# Side-chain edits to a minibinder against prophage minor tail protein Z

The starting design was a 63-residue minibinder, made of a helix and three strands, modelled against prophage minor tail protein Z (GPZ) from Hyphomicrobiales. The target sequence may represent a single domain of that protein.

Target sequence: MRVTVTVGPGAAAFAAGLAALPPKAQRAMVEGLNEGGDKTRTPVRRDLRDQTDVKAYGSIVKRTDTKRAHPGKLSYEILGTGKGMPILEFRVSAGVRRPVTATPWGVAHTFARSFKTSGQGLLRARLGPGRMPIRALYGPSVAKEIVKDRTAAHFLADAAPRVEAAVMKRLARILP

Starting design: MSRRERRALRRAQRRARREARRIAAALPNPSVRLVFQLIPNGLFPGFEIEHRGRRWFVGVPVD

In silico complex, binder last:
Amino acid sequence: MRVTVTVGPGAAAFAAGLAALPPKAQRAMVEGLNEGGDKTRTPVRRDLRDQTDVKAYGSIVKRTDTKRAHPGKLSYEILGTGKGMPILEFRVSAGVRRPVTATPWGVAHTFARSFKTSGQGLLRARLGPGRMPIRALYGPSVAKEIVKDRTAAHFLADAAPRVEAAVMKRLARILP
Amino acid sequence: MSRRERRALRRAQRRARREARRIAAALPNPSVRLVFQLIPNGLFPGFEIEHRGRRWFVGVPVD
């Protein structure tokens, strides 16, 4: 099922207008999309780190892939990927204490029956009274967080002006 | 853009965010993209949600 909120008739003229663009104008649009997109990606990543409170910015970077515009694809995409981030990527209680306390979303939470495993960077927990089964514990998912709160609001409000400015700058250089 | 048009855009943006969040929250491991597309009269920013080959796009065109 596809859900779309559309303002005005602009979408109806889309295919015809794009096919008529000169090659220089198409290149200006591709380059402007990519410049404005890159300028939008940085605040998106910062918002995601602040929103999840994961320790390292790199945890967000590796879960936010970019698909850039090119001739034939006049769109820029920021892909939020992955399951939840492993709990040990968040601030955790010091030492070897059990159970472990961590702060996903900046909120302290103690994970019952949890313990750290050496060399793996994972917090695990027993599911019952026996040794097995054991599961790895995860926190916020970048894929779910990217449509929430500040990240989503800033994207919808700010992405278009940034891209428009970058495109218009380049179009101004090629107009008679 | 008129004050009335700006208010309508903000309302549409809030609806789009709520809908995108609702769809993503209902899925166990969705693939989610922030997408902006160039259309003849402007930009079409939105969210694309994908799970097991099904796709939803929730967006608000800006002209």
């Amino acid at each position: 099922m596809r859900v779309t909120v559309t303002v005005g008739p602009g979408a109806a003229a889309f295919a015809a207008g794009l096919a008529a663009l000169p090659p220089k104008a198409q290149r200006a649009m591709v380059e402007g999309l990519n410049e404005g997109g890159d300028k939008t990606r940085t605040p998106v990543r910062r918002d995601l780190r602040d929103q999840t409170d994961v320790k390292a910015y790199g945890s967000i970077v590796k879960r936010t892939d970019t698909k850039r515009a090119h001739p034939g694809k006049l769109s820029y995409e920021i892909l939020g990927t992955g399951k939840g981030m492993p709990i040990l990527e968040f601030r955790v209680s010091a030492g070897v204490r059990r159970p472990v306390t961590a702060t996903p979303w900046g909120v302290a939470h103690t994970f019952a029956r949890s313990f750290k495993t050496s060399g793996q960077g994972l917090l695990r927990a027993r599911l019952g009274p026996g040794r097995m089964p054991i599961r790895a514990l995860y926190g916020p998912s970048v894929a779910k967080e990217i449509v929430k709160d500040r990240t989503a609001a800033h994207f919808l409000a700010d992405a278009a002006p940034r891209v428009e400015a970058a495109v218009m700058k380049r179009l101004a250089r090629i107009l008679p | 853009m008129s004050r009335r048009e700006r208010r309508a855009l903000r309302r549409a943006q809030r609806r789009a965010r709520r809908e995108a969040r609702r769809i993503a929250a209902a899925l166990p491991n969705p693939s989610v993209r922030l997408v902006f597309q160039l259309i003849p009269n402007g930009l079409f920013p939105g969210f694309e949600i994908e799970h097991r080959g099904r796709r939803w796009f929730v967006g608000v065109p800006v002209d």

The binder's first strand paired with the target through backbone hydrogen bonds, its V32, L34, F36 and L38 meeting target G80, I78, Y76 and L74, respectively. Their side chains reached into a largely hydrophobic surface formed mainly by the target's helices. The binder's helix and second strand lay against target V147, A152, L156 and their neighbours, while its third strand touched target V3.

All structures and changes in binding described here were computed, and none was checked by experiment. Each step was made on the best design so far and compared with it.

## 1. L34W

The edit L34W, in the first strand, was predicted to be harmful and was not kept. Leucine had nestled among target V44, I78, I146 and F155, whereas the tryptophan variant could not be placed reliably. The indole ring was probably too large for this hydrophobic pocket.

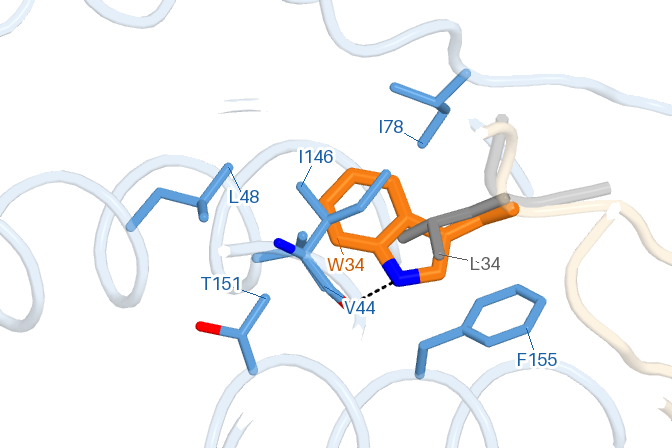
L34W with target V44, I78, I146 and F155, the old side chain in gray, the new one in orange and target residues in blue. Each close-up shows one of several predicted models, with close polar atoms joined by dashes; the discussion ignores those that don't recur across predictions.

## 2. N41D

Predicted binding was essentially unchanged by N41D, and the starting design was retained. Neither asparagine nor aspartate made a lasting contact with the target from this loop, which may explain why the added negative charge mattered little.

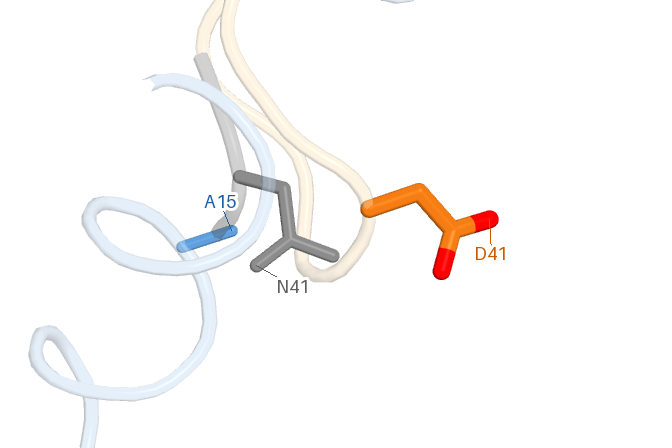
N41D and target A15, with the old binder superimposed on the new pose.

## 3. L34E

With L34E, the design was predicted to bind far worse, and the edit was dropped. No dependable pose emerged for the variant. Glutamate in leucine's place would bury a charge among target V44, I78, I146 and F155, which presumably offered nothing to repay the loss of its surrounding water.

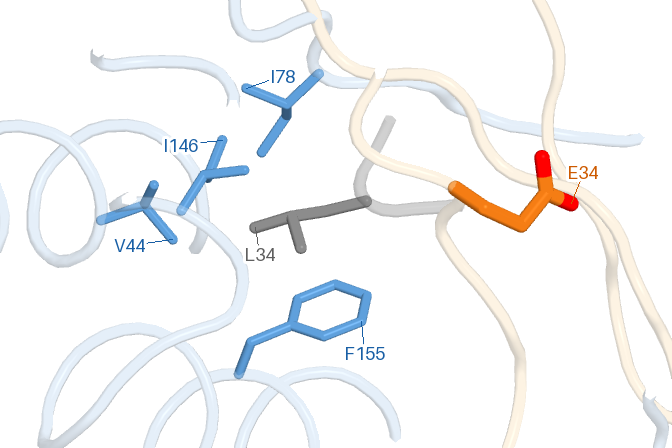
L34E with target V44, I78, I146 and F155, the variant overlaid on the earlier design's pose.

## 4. A20V

A20V, in the binder's helix, reduced predicted binding and was set aside. Alanine had rested against target V147, but with valine the binder's placement became uncertain. A branched side chain may have crowded this close approach, and valine is also less suited to a helix.

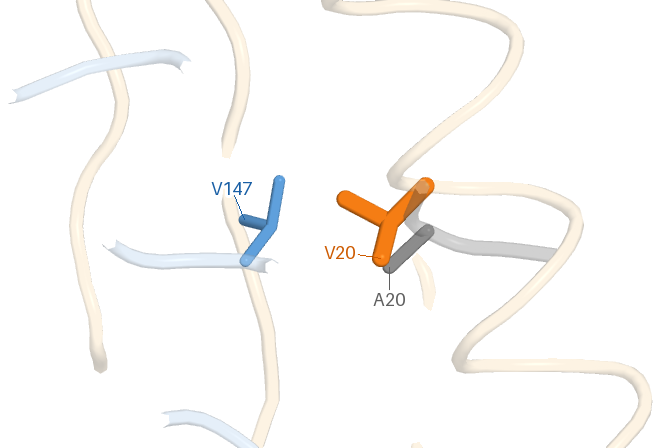
A20V shown with target V147.

## 5. L34Q

The L34Q variant was predicted to bind worse, so leucine stayed. Glutamine preserved the backbone hydrogen bond to target I78 and the packing against V44, I146 and F155. It stopped packing against I78 but formed hydrogen bonds to the backbone of target I146 and T151. These bonds apparently did not offset the cost of burying a polar amide.

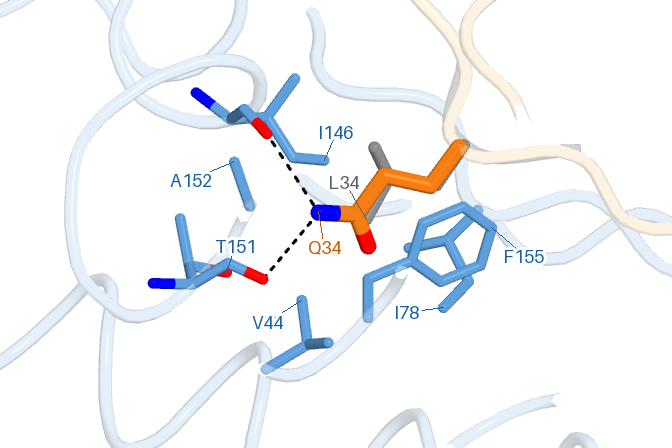
L34Q among target V44, I78, I146, T151 and F155.

## 6. F57M

F57M, in the third strand, was predicted to be helpful and was carried forward. Phenylalanine had only grazed target T4, whereas methionine lay against target A11 and formed a backbone hydrogen bond with T6. Elsewhere, binder L27 lost its hydrogen bond to target K144, and binder P45 lost contact with target F155. The more flexible side chain may have let the third strand pair with the target's N-terminal strand, outweighing those losses.

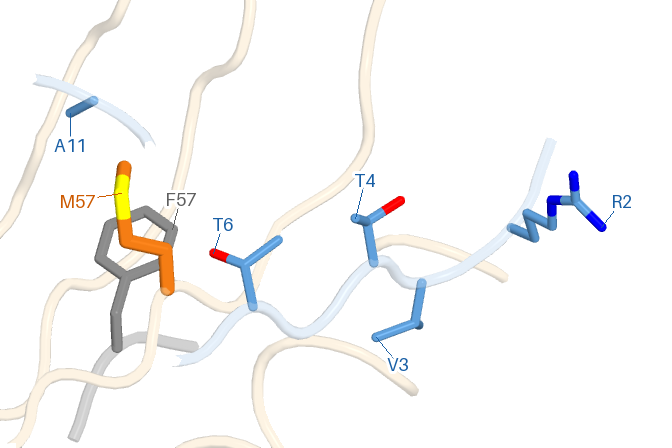
F57M with target T4, T6 and A11.

## 7. L38P and P61R

Together, L38P and P61R improved predicted binding, and both joined F57M in the best design so far. At the end of the first strand, L38 had contacted target F14, M29, L33 and L74. Proline exchanged F14 for L18 and, having no amide hydrogen, gave up the backbone hydrogen bond with L74.

In the third strand, P61 had merely brushed target R2 and T4, while arginine made a backbone hydrogen bond with T4. Binder L27 and P30 regained contact with target K144, the M1 residues of the two chains met, and binder E48 no longer sat near the like charge of target E77. Removing proline from the third strand plausibly helped it pair, but neither edit was tested alone.

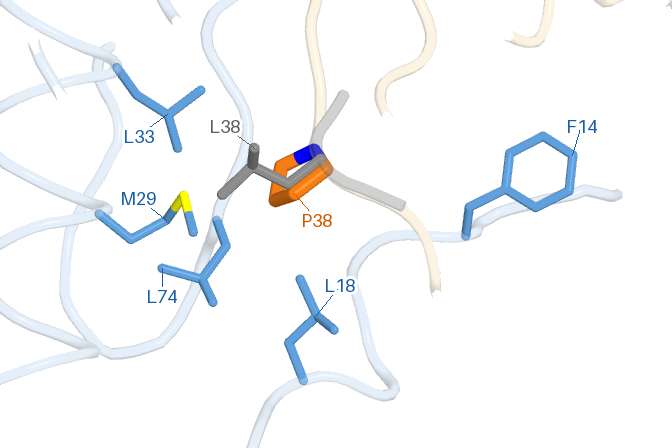
L38P with target F14, L18, M29, L33 and L74.

## 8. Q13L and R61F

The combination of Q13L and R61F was predicted to be very harmful and was discarded. In the helix, Q13 had lain against target L156 and hydrogen-bonded to its backbone, which a leucine side chain cannot do. R61 had paired with target T4. The variant had no trustworthy pose, so the contacts could not show which edit was responsible.

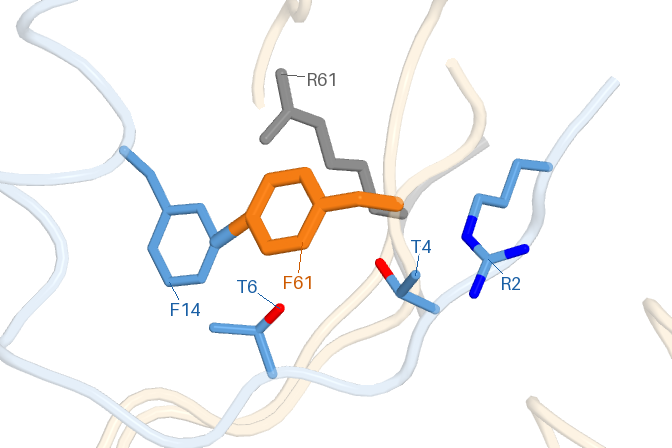
R61F with target R2, T4, T6 and F14.

## 9. P28S

Predicted binding was sharply reduced by P28S, which was not adopted. This loop proline had only skimmed target K144, and serine made no stable contact. Binder L9 lost target V3, while binder L43 gained target V163. These small shifts do not explain so large an effect, though proline may have stiffened the loop leading into the first strand.

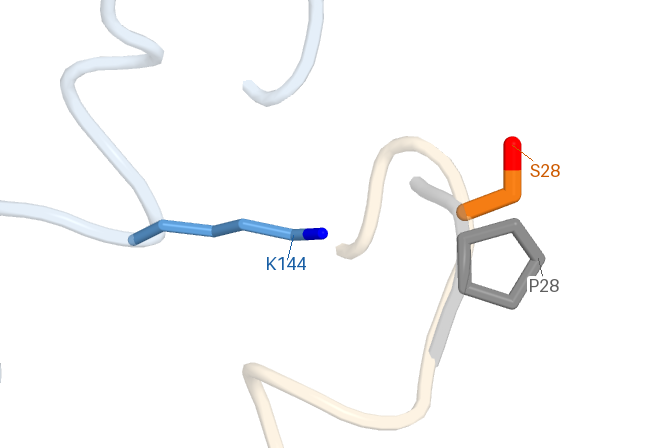
P28S shown with target K144.

## 10. L34R

The L34R variant was predicted to bind far worse and was rejected. Leucine's fit among target V44, I78, I146 and F155 gave way to an unresolved pose. Both charges had now fared very poorly here, suggesting that the pocket disfavored a buried charge of either sign.

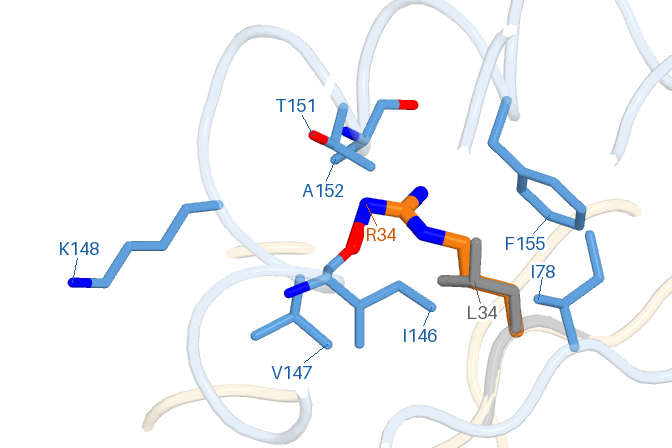
L34R with target I78, I146, T151 and F155.

## 11. A20S

A20S was predicted to be harmful, and alanine was retained. Serine still touched target V147, while binder Q37 gained a hydrogen bond to the backbone of target A11 and binder L43 reached target V163. The contacts alone therefore do not account for the decline. Taken with A20V, the result suggests a preference for a residue that is small, nonpolar and comfortable in a helix.

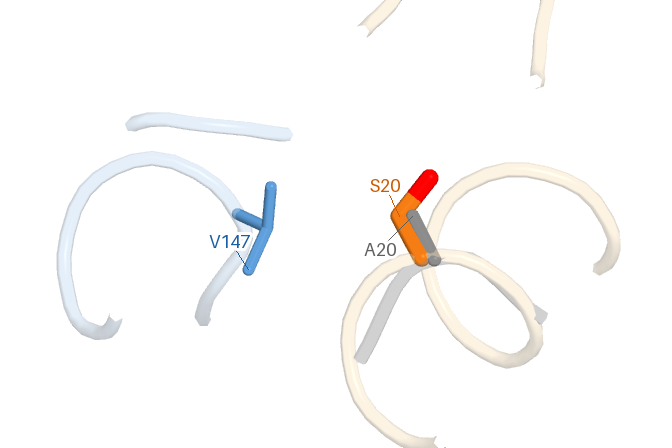
A20S shown with target V147.

## 12. Q13V and V32Y

Making Q13V and V32Y together greatly reduced predicted binding, and neither was kept. The variant could not be positioned with confidence. Valine cannot reproduce the side-chain hydrogen bond from Q13 to target L156, and tyrosine may have been too bulky where V32 had fitted against target A143 and I146 while pairing with G80. Either edit, or both, could have caused the loss.

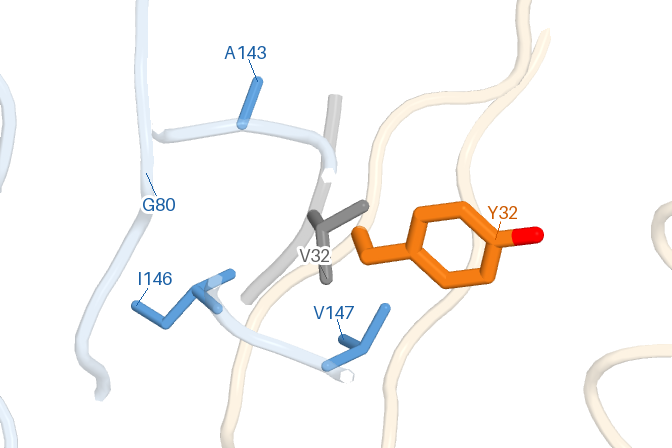
V32Y with target G80, A143, I146 and V147.

## 13. R17D

With R17D in the helix, the design was predicted to bind much worse, so arginine remained. Its long side chain had stretched across target A152, A153 and L156, whereas aspartate made only glancing contact with V147, A152 and L156. Binder R21 gained target V147, and binder F36 shifted from target L33 to T40 and Y76. Aspartate was probably too short and polar to cover this nonpolar patch.

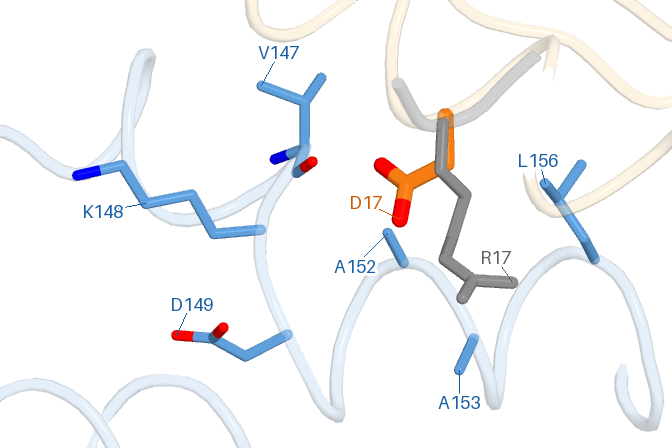
R17D with target V147, A152, A153 and L156.

## 14. I39Y

The loop edit I39Y lowered predicted binding and was left behind. Isoleucine had sat against target F14, but tyrosine scarcely reached it. The compact aliphatic side chain seemed to fit this ring better than a larger aromatic one.

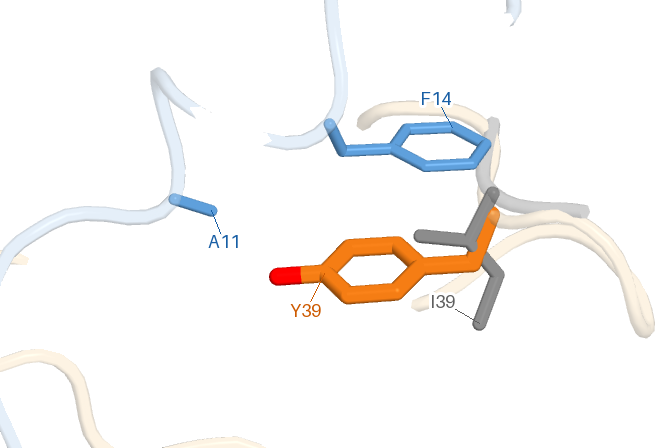
I39Y with target A11 and F14.

## 15. R33M and F47Y

R33M and F47Y were jointly predicted to be strongly harmful and were not retained. In the first strand, methionine touched target E77 and L79 but could not replace arginine's salt bridge to E77. In the second, tyrosine kept phenylalanine's contacts with target V147 and F155 but lost A152 and L156. Among other shifts, binder R17 lost target A153. The missing charge pair and a hydroxyl on a hydrophobic surface are both plausible causes, which this step could not separate.

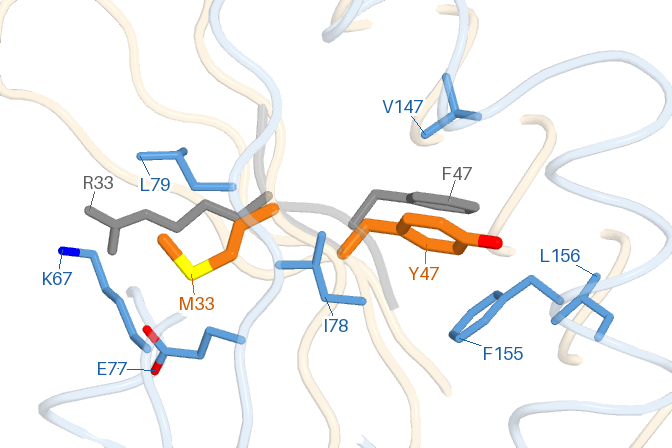
F47Y and R33M with target E77, L79, V147, F155 and L156.

## 16. G46F

Predicted binding was greatly improved by G46F, which became part of the best design so far. Glycine, in the second strand, had been in marginal contact with target F155 and L156, while phenylalanine rested against target A11. Binder F36 gained target T40, Y76 and F155 and lost L33. Binder L34 stopped packing against target I78, and binder L9 left target V3.

The new ring may have filled a gap beside the target's N-terminal loop, and replacing glycine may also have steadied the strand. A similar shift of F36 had occurred in steps 13 and 15, so that movement alone was unlikely to explain the gain.

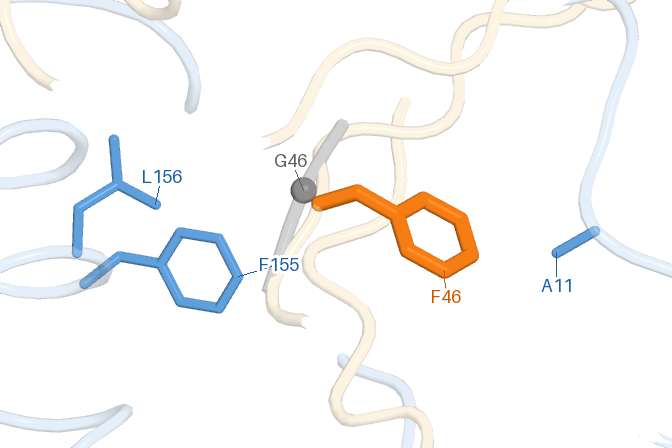
G46F with target A11, F155 and L156.

## 17. D63E

D63E, at the binder's C-terminus, was predicted to be harmless but offered no clear gain and was not kept. Glutamate preserved the backbone hydrogen bond with target R2 while losing the salt bridge to it. Binder Q37 moved from target F14 to A15, binder R61 gained F14, and binder P38 lost target L18. The salt bridge thus appeared dispensable in this setting.

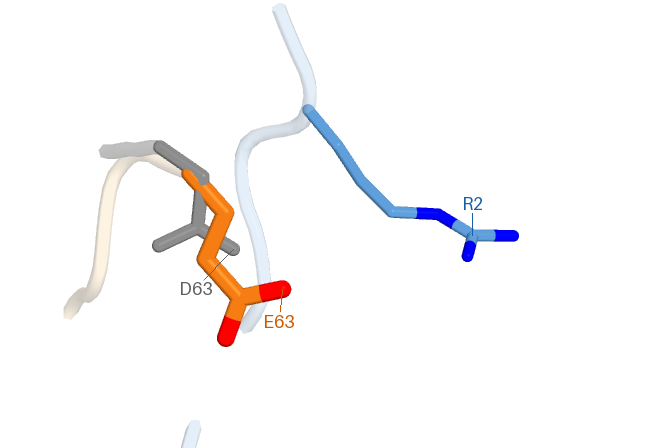
D63E shown with target R2.

## 18. A12N and D63N

The variant carrying A12N and D63N was predicted to bind far worse and was dropped. In the helix, alanine had lightly touched target V3 and V5, and asparagine settled against V5. At position 63, both the salt bridge and the backbone hydrogen bond with target R2 disappeared. Binder F44 and M57 also lost their packing against target T6 and G8, respectively, although binder L34 regained target I78. The pairing with the target's N-terminal strand may have loosened, but the effect cannot be assigned to either edit.

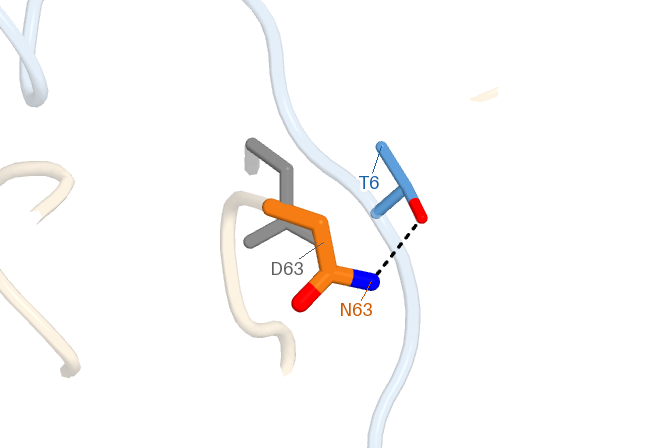
D63N and target T6, with the old binder superimposed on the new pose.

## The final design and what the target favors

The best design overall came from step 16 and carried L38P, G46F, F57M and P61R. It was predicted to bind far better than the starting design, with a confidently modelled interface.

Final design: MSRRERRALRRAQRRARREARRIAAALPNPSVRLVFQPIPNGLFPFFEIEHRGRRWMVGVRVD

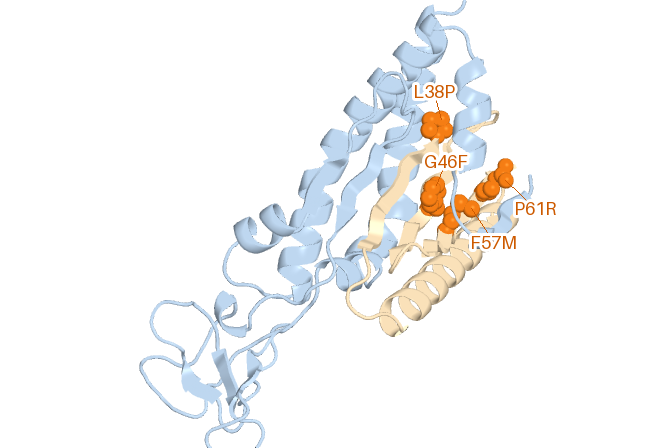
The whole final complex, with the target in pale blue, the binder in pale orange and side chains that differ from the start as orange spheres.

The predictions favor a binder that pairs with the target along two strands. In the final model, binder V32, L34 and F36 made backbone hydrogen bonds with target G80, I78 and Y76, while binder M57, G59, R61 and D63 did so with target G8, T6, T4 and R2. Every improving step added contact with the target's N-terminal region. The favored residues were a flexible methionine at binder position 57, phenylalanine in place of glycine at 46, and P38 together with R61. Either acidic residue served at 63.

Elsewhere, the predictions favor closely fitted nonpolar contacts: leucine at binder position 34, alanine at 20 and isoleucine at 39. They also favor the long arginine at 17 and the loop proline at 28. Binder Q13, V32, R33 and F47 are reasonable to preserve, although they were changed only in paired edits, as is the extensively packed F36, which was never varied. The changes to avoid are charge, polarity or great bulk at 34, branching or a hydroxyl at 20, a short acid at 17, serine at 28 and tyrosine at 39.